Reshaping a minibinder for an IS110-family transposase

A protein surface rich in arginine and lysine poses an awkward chemical problem. These side chains are charged at the tip, greasy along the stem and flexible throughout, so a partner must balance charge, packing and hydrogen bonding. The site here mixed such residues with small polar side chains and a stretch of loop backbone. It belonged to a Micromonosporaceae protein containing the IS116/IS110/IS902 transposase C-terminal domain.

Target sequence: MRVEIAGGLGNREALRILHVCRRHYTDARTATVNLFKSLILTADDELRDQLRDLTTGQQVRQAADLTGTSPNDDTDATSALVRVRRTHLAELAVRILDLNRVLADNLKQIRTLVKAMCPALLNQPGIGPVTAAVALTAWSHPGRVRTEAAFAALAGVNPVPASSGRNVRHRLNRGGDRTLNSAIHTIAKSRQRCHQPTKDYIARRATEGRTPREAIRSLKRYIARQIWRTIQATP

Starting binder, a minibinder of 85 residues: MSKVEELVMKYGQEIINSGGLEAEEWKKLLLKALEEGKRRGMTEEELAEFLKIVASLLNINPKYIVDPFAIKDLMEEAMREIRRR

Predicted starting complex, target first:
């Protein structure tokens, strides 16, 4: 059953919320994993030997089972430190697994909205659901960004005049400019790795005497234009 | 375009777009891509190169698209499984 979302503004606000929450959950997972691993690093020899050669994912799954261990088997002979460490390793592991589930569900929702709003973006090389969501949020609604040059300026990838560098930096600090700029940078890096026509373009610019940085800046402007045209062409 | 680049264009984008954060979901997608590579006649060396490119793409996008904690292990597991098939 398809959920009807009222108006284009509703979809873009939903995407904005999903993206902001995704950043929060990602940061929370990183912090939780860092604490989890620090508790393993300082653990007793037995626990450290059990977990030391495992990947982070394996460590998390094994530690989650520490709360399923019989208290009588482990706790009758353990110190308070060992019990506290094992208890909190298990709690942190369960939280990491739950954050993974929340982040997976969050991404599915982002994909669903992006497909509903502009499926063509997901066919562009290097554009994933998160970078598409950033682009759609920054574009906002029909008429707001009237030209591809205006979208490139919003993204901070237009040519920077020597006399207006201060103004460009100021615009990059307003609204979603930094987030859009970062998304376009991510797309450009992805294309350089996985998209042969982009690799060919960069190589050609080098034979013309352009630095890699100059070529990448031109590529980013091209990406911004493609994004704007793709969204504008969507019925 | 090489067989590696063709597979990257077909599946690299899908891996980025699917964005699954569960280890088993990512492993399934990697296996699907590696199986297709085998059907296209790619050597083990070409499949390994494909995985290097996918790893590079995922490292570019750690906060926004993929779960960075599981990716290396999933690729090693997937390659081991493809060798058995």
């Amino acid at each position: 059953m398809r959920v009807e979302i009222a108006g284009g503004l509703g979809n873009r606000e939903a995407l904005r919320i999903l993206h902001v929450c995704r950043r929060h959950y990602t940061d929370a997972r990183t912090a939780t994993v860092n604490l989890f691993k620090s508790l393993i690093l300082t653990a007793d020899d037995e626990l450290r030997d059990q977990l030391r050669d495992l990947t982070t994912g394996q460590q998390v799954r094994q530690a989650a089972d520490l709360t399923g261990t019989s208290p009588n088997d482990d706790t009758d002979a353990t110190s308070a430190l060992v019990r506290v460490r094992r208890t909190h390793l298990a709690e942190l592991a369960v939280r990491i697994l739950d954050l993974n589930r929340v982040l997976a569900d969050n991404l599915k929702q982002i994909r669903t909205l992006v497909k509903a709003m502009c499926p063509a973006l997901l066919n562009q090389p290097g554009i994933g659901p998160v970078t598409a969501a950033v682009a759609l949020t920054a574009w906002s609604h029909p008429g707001r960004v009237r030209t591809e040059a205006a979208f490139a300026a919003l993204a901070g990838v237009n040519p920077v005049p020597a006399s207006s560098g201060r103004n460009v930096r100021h615009r990059l600090n307003r609204g979603g400019d930094r987030t859009l700029n970062s998304a376009i940078h991510t797309i450009a890096k992805s294309r350089q790795r996985c998209h042969q026509p982009t690799k060919d373009y960069i190589a050609r610019r080098a034979t013309e005497g352009r630095t890699p940085r100059e070529a990448i800046r031109s590529l980013k402007r091209y990406i911004a234009r493609q994004i704007w045209r793709t969204i504008q062409a969507t019925p | 375009m090489s067989k590696v680049e063709e597979l990257v264009m077909k599946y690299g984008q899908e891996i980025i777009n699917s964005g699954g954060l569960e280890a088993e979901e990512w492993k399934k997608l990697l296996l699907k891509a590696l199986e297709e590579g085998k059907r296209r006649g790619m050597t083990e060396e070409e499949l390994a190169e494909f995985l290097k490119i996918v790893a590079s793409l995922l490292n570019i996008n750690p906060k926004y698209i993929v779960d960075p904690f599981a990716i290396k292990d999933l690729m090693e597991e997937a390659m081991r499984e493809i060798r058995r098939r």

Every structure and binding outcome below came from computation, not experiment. Each mutant was built from the best design so far and compared with it, and all swaps were in the binder.

The first mutant was E5D+K63E. E5, in helix 1, only grazed target Q196 and K199, while the loop residue K63 rested on target T26. Following E5D+K63E, the complex showed improved predicted binding, and both swaps were kept. D5 formed a salt bridge with target K199, the backbone of E63 hydrogen-bonded to target R22, and binder G19 gained a backbone bond to target R111. Acidic side chains plausibly suited this basic surface, though the mutant could not separate the two swaps.

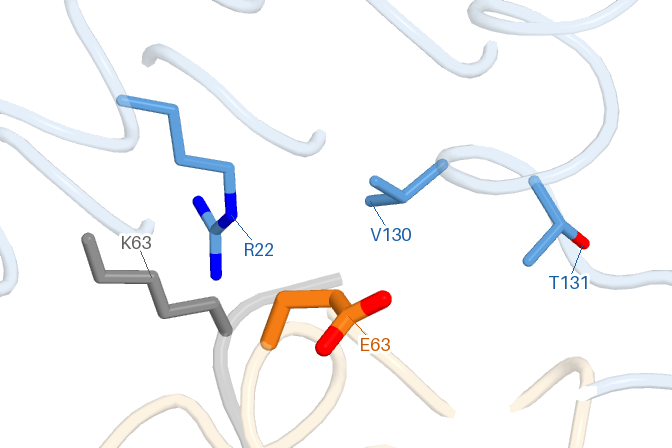
K63E near target R22, V130 and T131, with the old side chain in gray, the new one in orange and target residues in blue. Only one of the repeated predictions is pictured each time, with dashes for its possible hydrogen bonds; the text counts only contacts that most of the models share.

Next came I60W+F69Q. I60, in helix 3, lay against target T186, K189 and R193, and F69, in helix 4, against target V33, T56 and G57. The model suggested that I60W+F69Q left affinity lower than before, and the pair was dropped. W60 traded target T186 for S190, Q69 hydrogen-bonded to target T55, and binder P68 left target R29. The bulky tryptophan may have fitted poorly, but either swap could have been responsible.

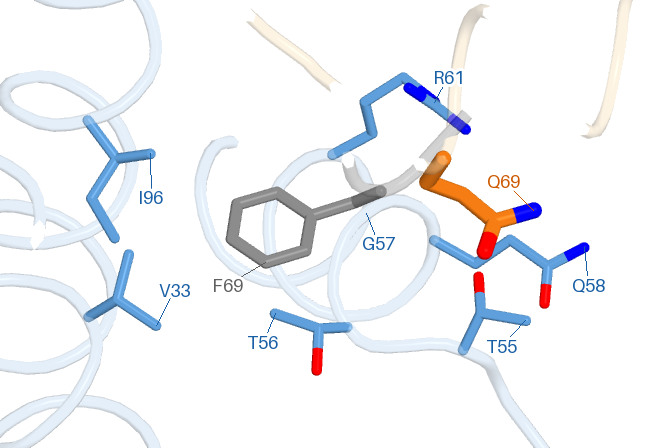
F69Q among target V33, T55, T56 and G57.

S56N changed a helix 3 serine that, in this model, just brushed target R193. Given S56N, the binder was predicted to bind the target no differently, so serine stayed. Asparagine made equally little contact with that arginine, suggesting that one small polar group served about as well as the other.

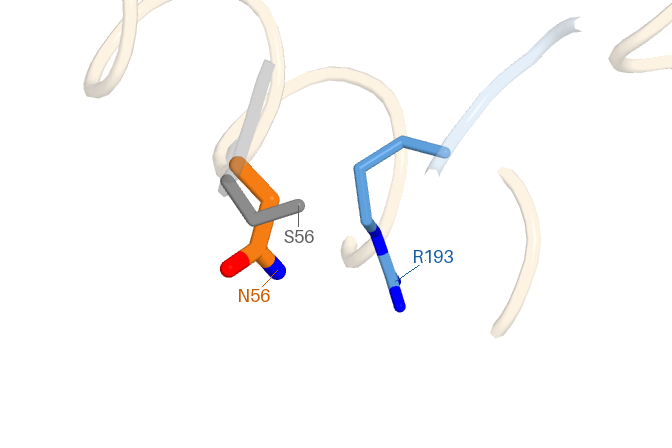
S56N beside target R193.

N61Y replaced a loop asparagine that hydrogen-bonded to target S190. On this prediction, N61Y made binding weaker, and it was discarded. The tyrosine lay on target T186 and S190 and reached the backbone of target G126, but the bond to S190 disappeared, as did that between binder G19 and target R111. The added surface apparently did not repay those losses.

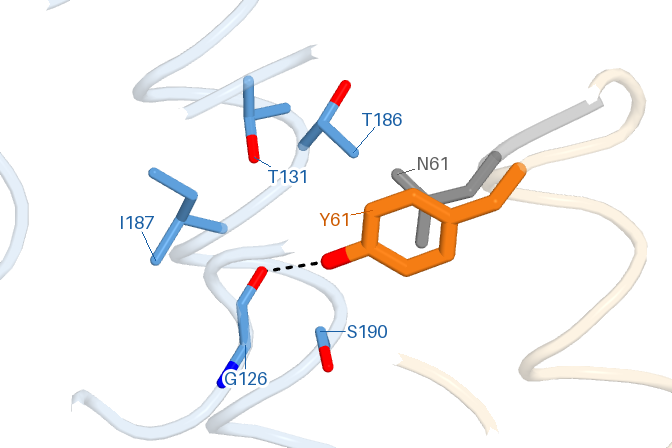
N61Y near target G126, T186 and S190.

M1T+S18Y altered the terminal methionine, which leaned on target Q196, and a helix 1 serine with only a glancing contact to target R111. Against the best design so far, M1T+S18Y was predicted to be weaker and was set aside. T1 found no lasting partner, and Y18 engaged the arginine no more than serine had. Losing the methionine contact may have mattered, although neither swap was tested alone.

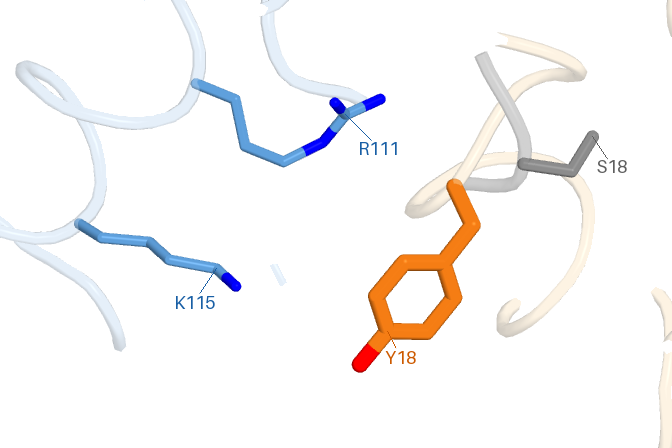
S18Y beside target R111 and K115.

F69Q was then tried by itself, removing the ring that sat on target V33, T56 and G57. Given F69Q, the model expected improved binding, and the swap was carried forward. Q69 held no stable contact with the target, so its own interactions did not explain the gain. Elsewhere, binder L57 gained packing on target R193, binder I60 on target S190, and the backbone of binder P62 bonded to target R22, while a few other contacts lapsed. Removing the ring may have let the binder seat better. The result also pointed to tryptophan as the liability in I60W+F69Q.

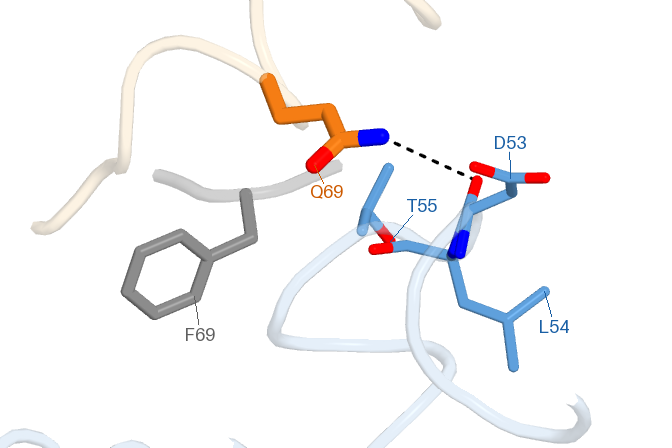
F69Q near target D53, L54 and T55, with the old binder laid onto the new pose.

L57F enlarged a helix 3 leucine nestled against target S190, R193 and C194. Following L57F, predicted binding was greatly impaired, and leucine was retained. The phenylalanine kept target R193 and C194 but lost S190, and neighboring binder I60 came away from target S190 and R193. A rigid ring probably could not follow the contour that leucine fitted.

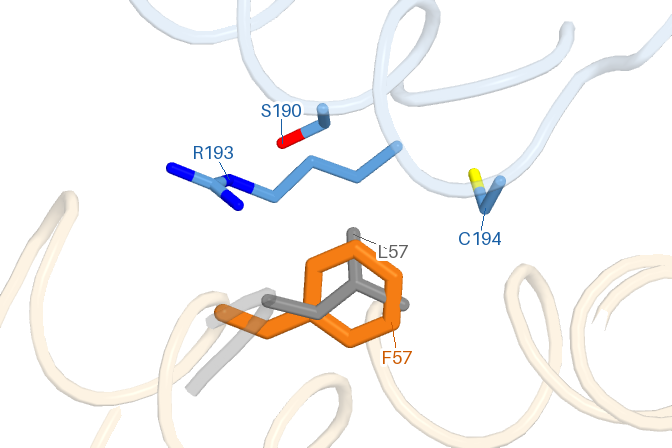
L57F against target S190, R193 and C194.

N61V+E63L put hydrocarbon side chains at two polar loop positions. N61 bonded to target S190. E63 by now lay against target L107, G128, P129 and V130, bonding to the backbone of V130 and, through its own backbone, to target R22. The model suggested that N61V+E63L left affinity far lower than before, and the mutant was rejected. V61 scarcely reached target S190, L63 scarcely reached target R22, and binder P62 lost its grip too. The loop seemed to need polar anchors, though the blame could not be divided.

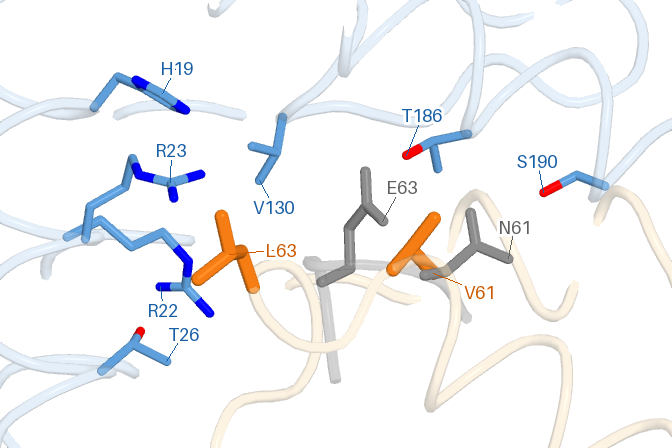
N61V+E63L near target R22, T26, V130, T186 and S190.

I60P replaced the isoleucine, which now covered target K189, S190 and R193. With I60P, the binder was judged likely to bind the target worse, and the swap was not kept. The pose shifted, leaving proline on target T186 and breaking the bonds from binder N61 to target S190 and binder P62 to target R22. Proline has little reach and no backbone NH, so it may have disturbed both the packing and the end of the helix.

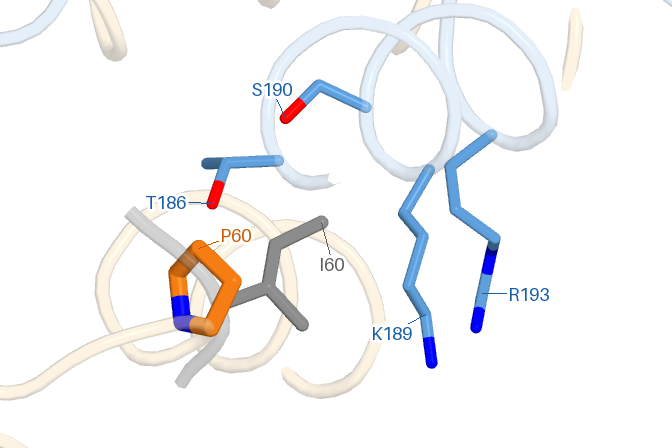
I60P near target T186, K189, S190 and R193.

Q13G+L57I changed both helix 1 and helix 3. Q13 hydrogen-bonded to the backbone of target L122, G126 and I127 and rested on target P125, while L57 occupied its patch on target S190, R193 and C194. On this prediction, Q13G+L57I made binding much weaker, and both were discarded. Glycine had no side chain to bond with that backbone, I57 lost target C194, and the salt bridge from binder D5 to target K199 broke. Losing the glutamine's network was a likely cause, but the isoleucine may have contributed.

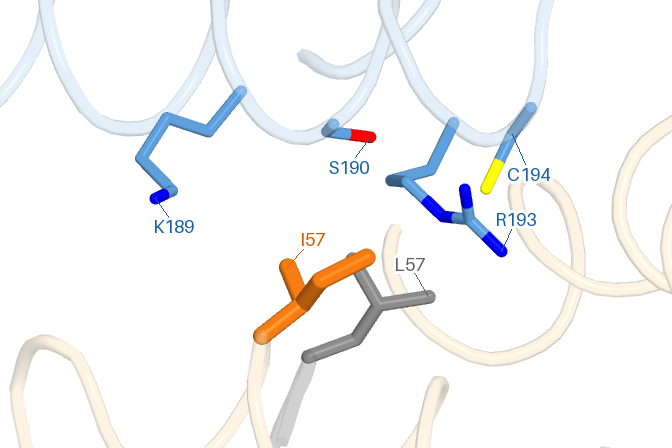
L57I near target S190, R193 and C194, with the old binder laid onto the new pose.

I60T put a smaller, polar residue in place of the isoleucine lying on target K189, S190 and R193. Compared with the best design so far, I60T came out weaker in the model and was dropped. Threonine touched target T186 and hydrogen-bonded to target R193, but gave up the original packing. Nonpolar contact with the lysine and arginine stems was apparently worth more than the new bond.

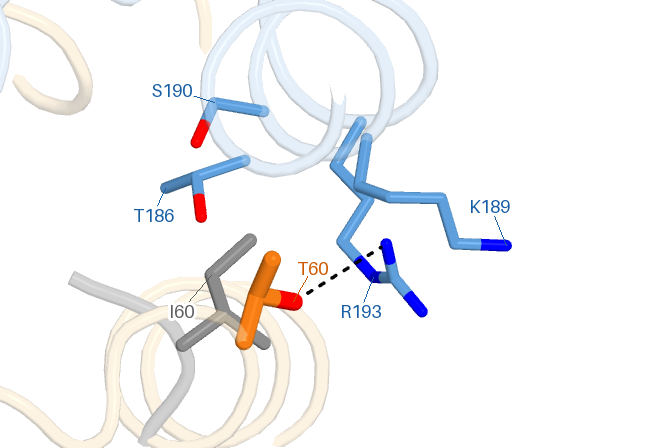
I60T beside target T186, K189, S190 and R193.

S56E+N61T replaced two hydrogen-bonding residues, S56 now paired with target R193 and N61 with target S190. Given S56E+N61T, the model expected diminished binding, so neither was adopted. E56 made a salt bridge with target R193, but T61 had no consistent contact, and binder P62 slipped from target R22 and T131. As with tyrosine and valine at position 61, the bond to target S190 vanished, which may have outweighed the new charge pair.

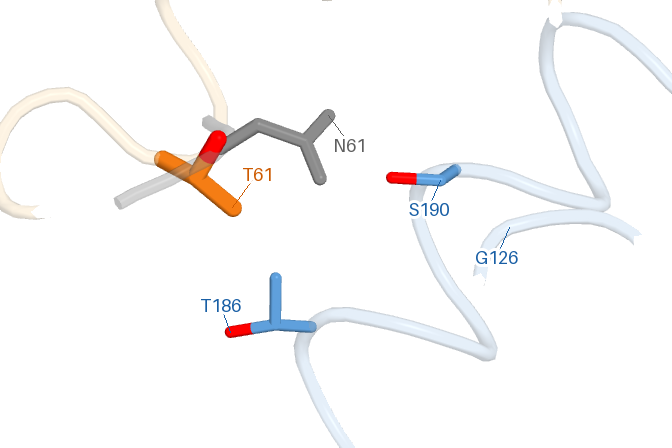
N61T near target G126, T186 and S190.

S18G+L57F combined removal of the serine that skimmed target R111 with enlargement of the leucine on target S190, R193 and C194. Following S18G+L57F, modelled binding was severely impaired, and the pair was rejected. G18 remained marginal to the interface, while F57 and binder I60 again lost target S190. Since L57F alone had done similar predicted damage, the ring was the probable cause.

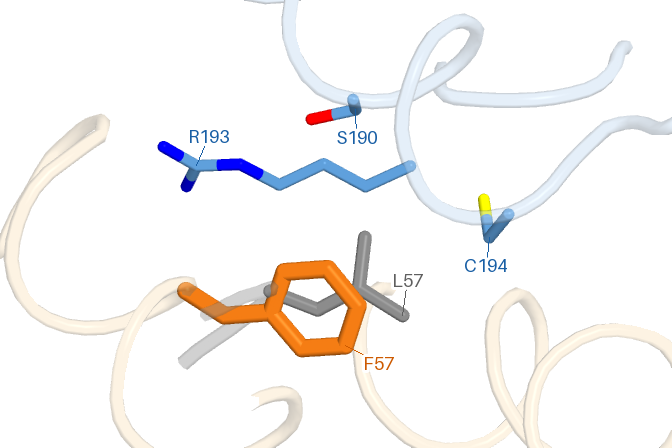
L57F beside target S190, R193 and C194.

I65V trimmed a loop isoleucine that contacted target R29 and L103. The model suggested that I65V left affinity higher than before, and this became the best design so far. Valine kept target L103 and exchanged R29 for T26. Being one carbon smaller, it may have sat more comfortably against the target's helices while staying nonpolar.

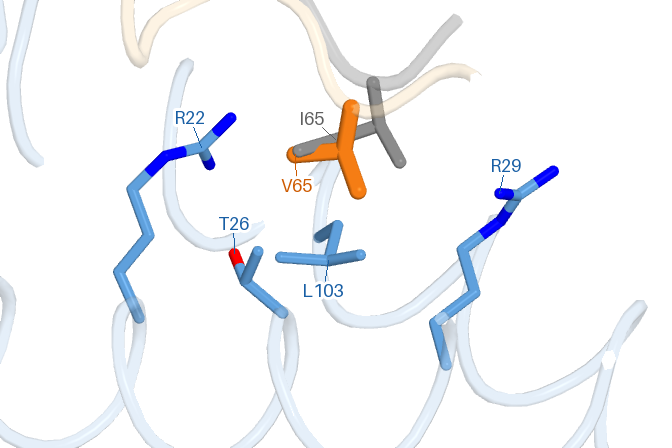
I65V among target R22, T26, R29 and L103.

I60L moved the branch point of the side chain resting on target K189, S190 and R193. With I60L, the binder was expected to bind the target much worse, and isoleucine stayed. Leucine kept those contacts and added target T186, yet binder N61 lost target S190 and binder P62 lost target R22 and V130. Isoleucine's exact shape probably helped position the following loop, something that equal size and greasiness did not guarantee.

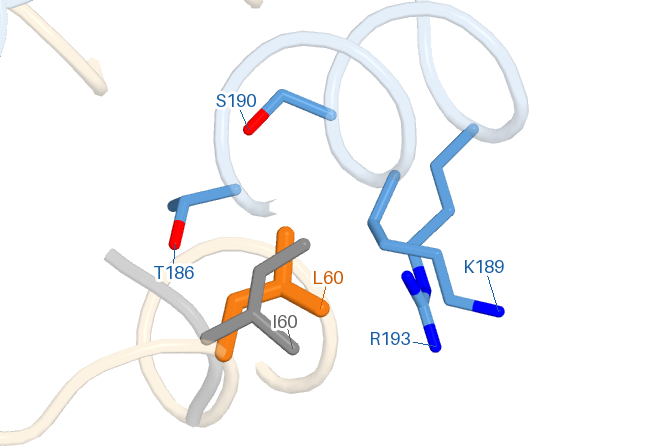
I60L against target T186, K189, S190 and R193.

L57F was revisited with V65 in place, again replacing the leucine on target S190, R193 and C194. On this prediction, L57F made binding far weaker, and it was discarded. The ring once more missed target S190, and binder N61 and P62 lost their hydrogen bonds. The apparent misfit thus persisted with the altered loop.

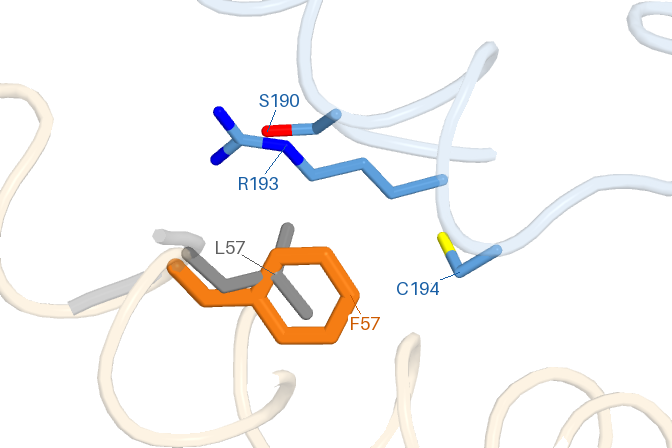
L57F near target S190, R193 and C194 in the V65 background.

E63K restored the original lysine in place of the glutamate that lay against target L107 and G128 to V130 and bonded to target R22 and V130. Relative to the best design so far, E63K was predicted to be far weaker, and glutamate was kept. The model could not place this mutant reliably, so no new contacts could be read. A positive charge near target R22 was plausibly unfavorable, and this lone swap supported a role for K63E in the first mutant's gain.

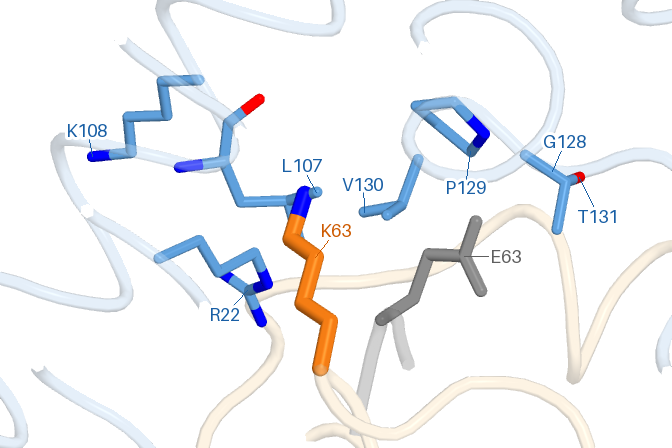
E63K near target R22, L107, P129 and V130, with the mutant laid onto the earlier design's pose.

The best design overall carried E5D+K63E+I65V+F69Q. Its predicted binding was far better than that of the starting binder, and its interface was modelled with confidence.

Final sequence: MSKVDELVMKYGQEIINSGGLEAEEWKKLLLKALEEGKRRGMTEEELAEFLKIVASLLNINPEYVVDPQAIKDLMEEAMREIRRR

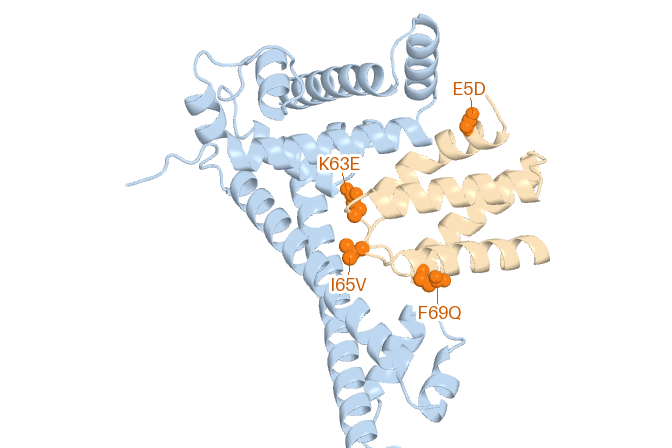
The whole final complex, with the target in pale blue, the binder in pale orange and side chains that differ from the start as orange spheres.

The predictions favored a binder with precisely shaped aliphatic side chains on the target surface from K189 to C194, namely leucine at binder position 57 and isoleucine at 60. In the following loop they favored asparagine at 61 to bond with target S190, glutamate at 63 beside target R22 and V130, and a compact valine at 65 against target T26 and L103. Helix 1 contributed glutamine at 13, bonding to the target backbone between L122 and I127, and aspartate at 5, pairing with target K199, although neither was tested alone. At 69, a polar glutamine was preferred to an aromatic contact. The changes to avoid were a ring at 57, lysine at 63, and even conservative swaps that unseated the loop from 61 to 63, whose hydrogen bonds appeared to matter more than contacts gained elsewhere.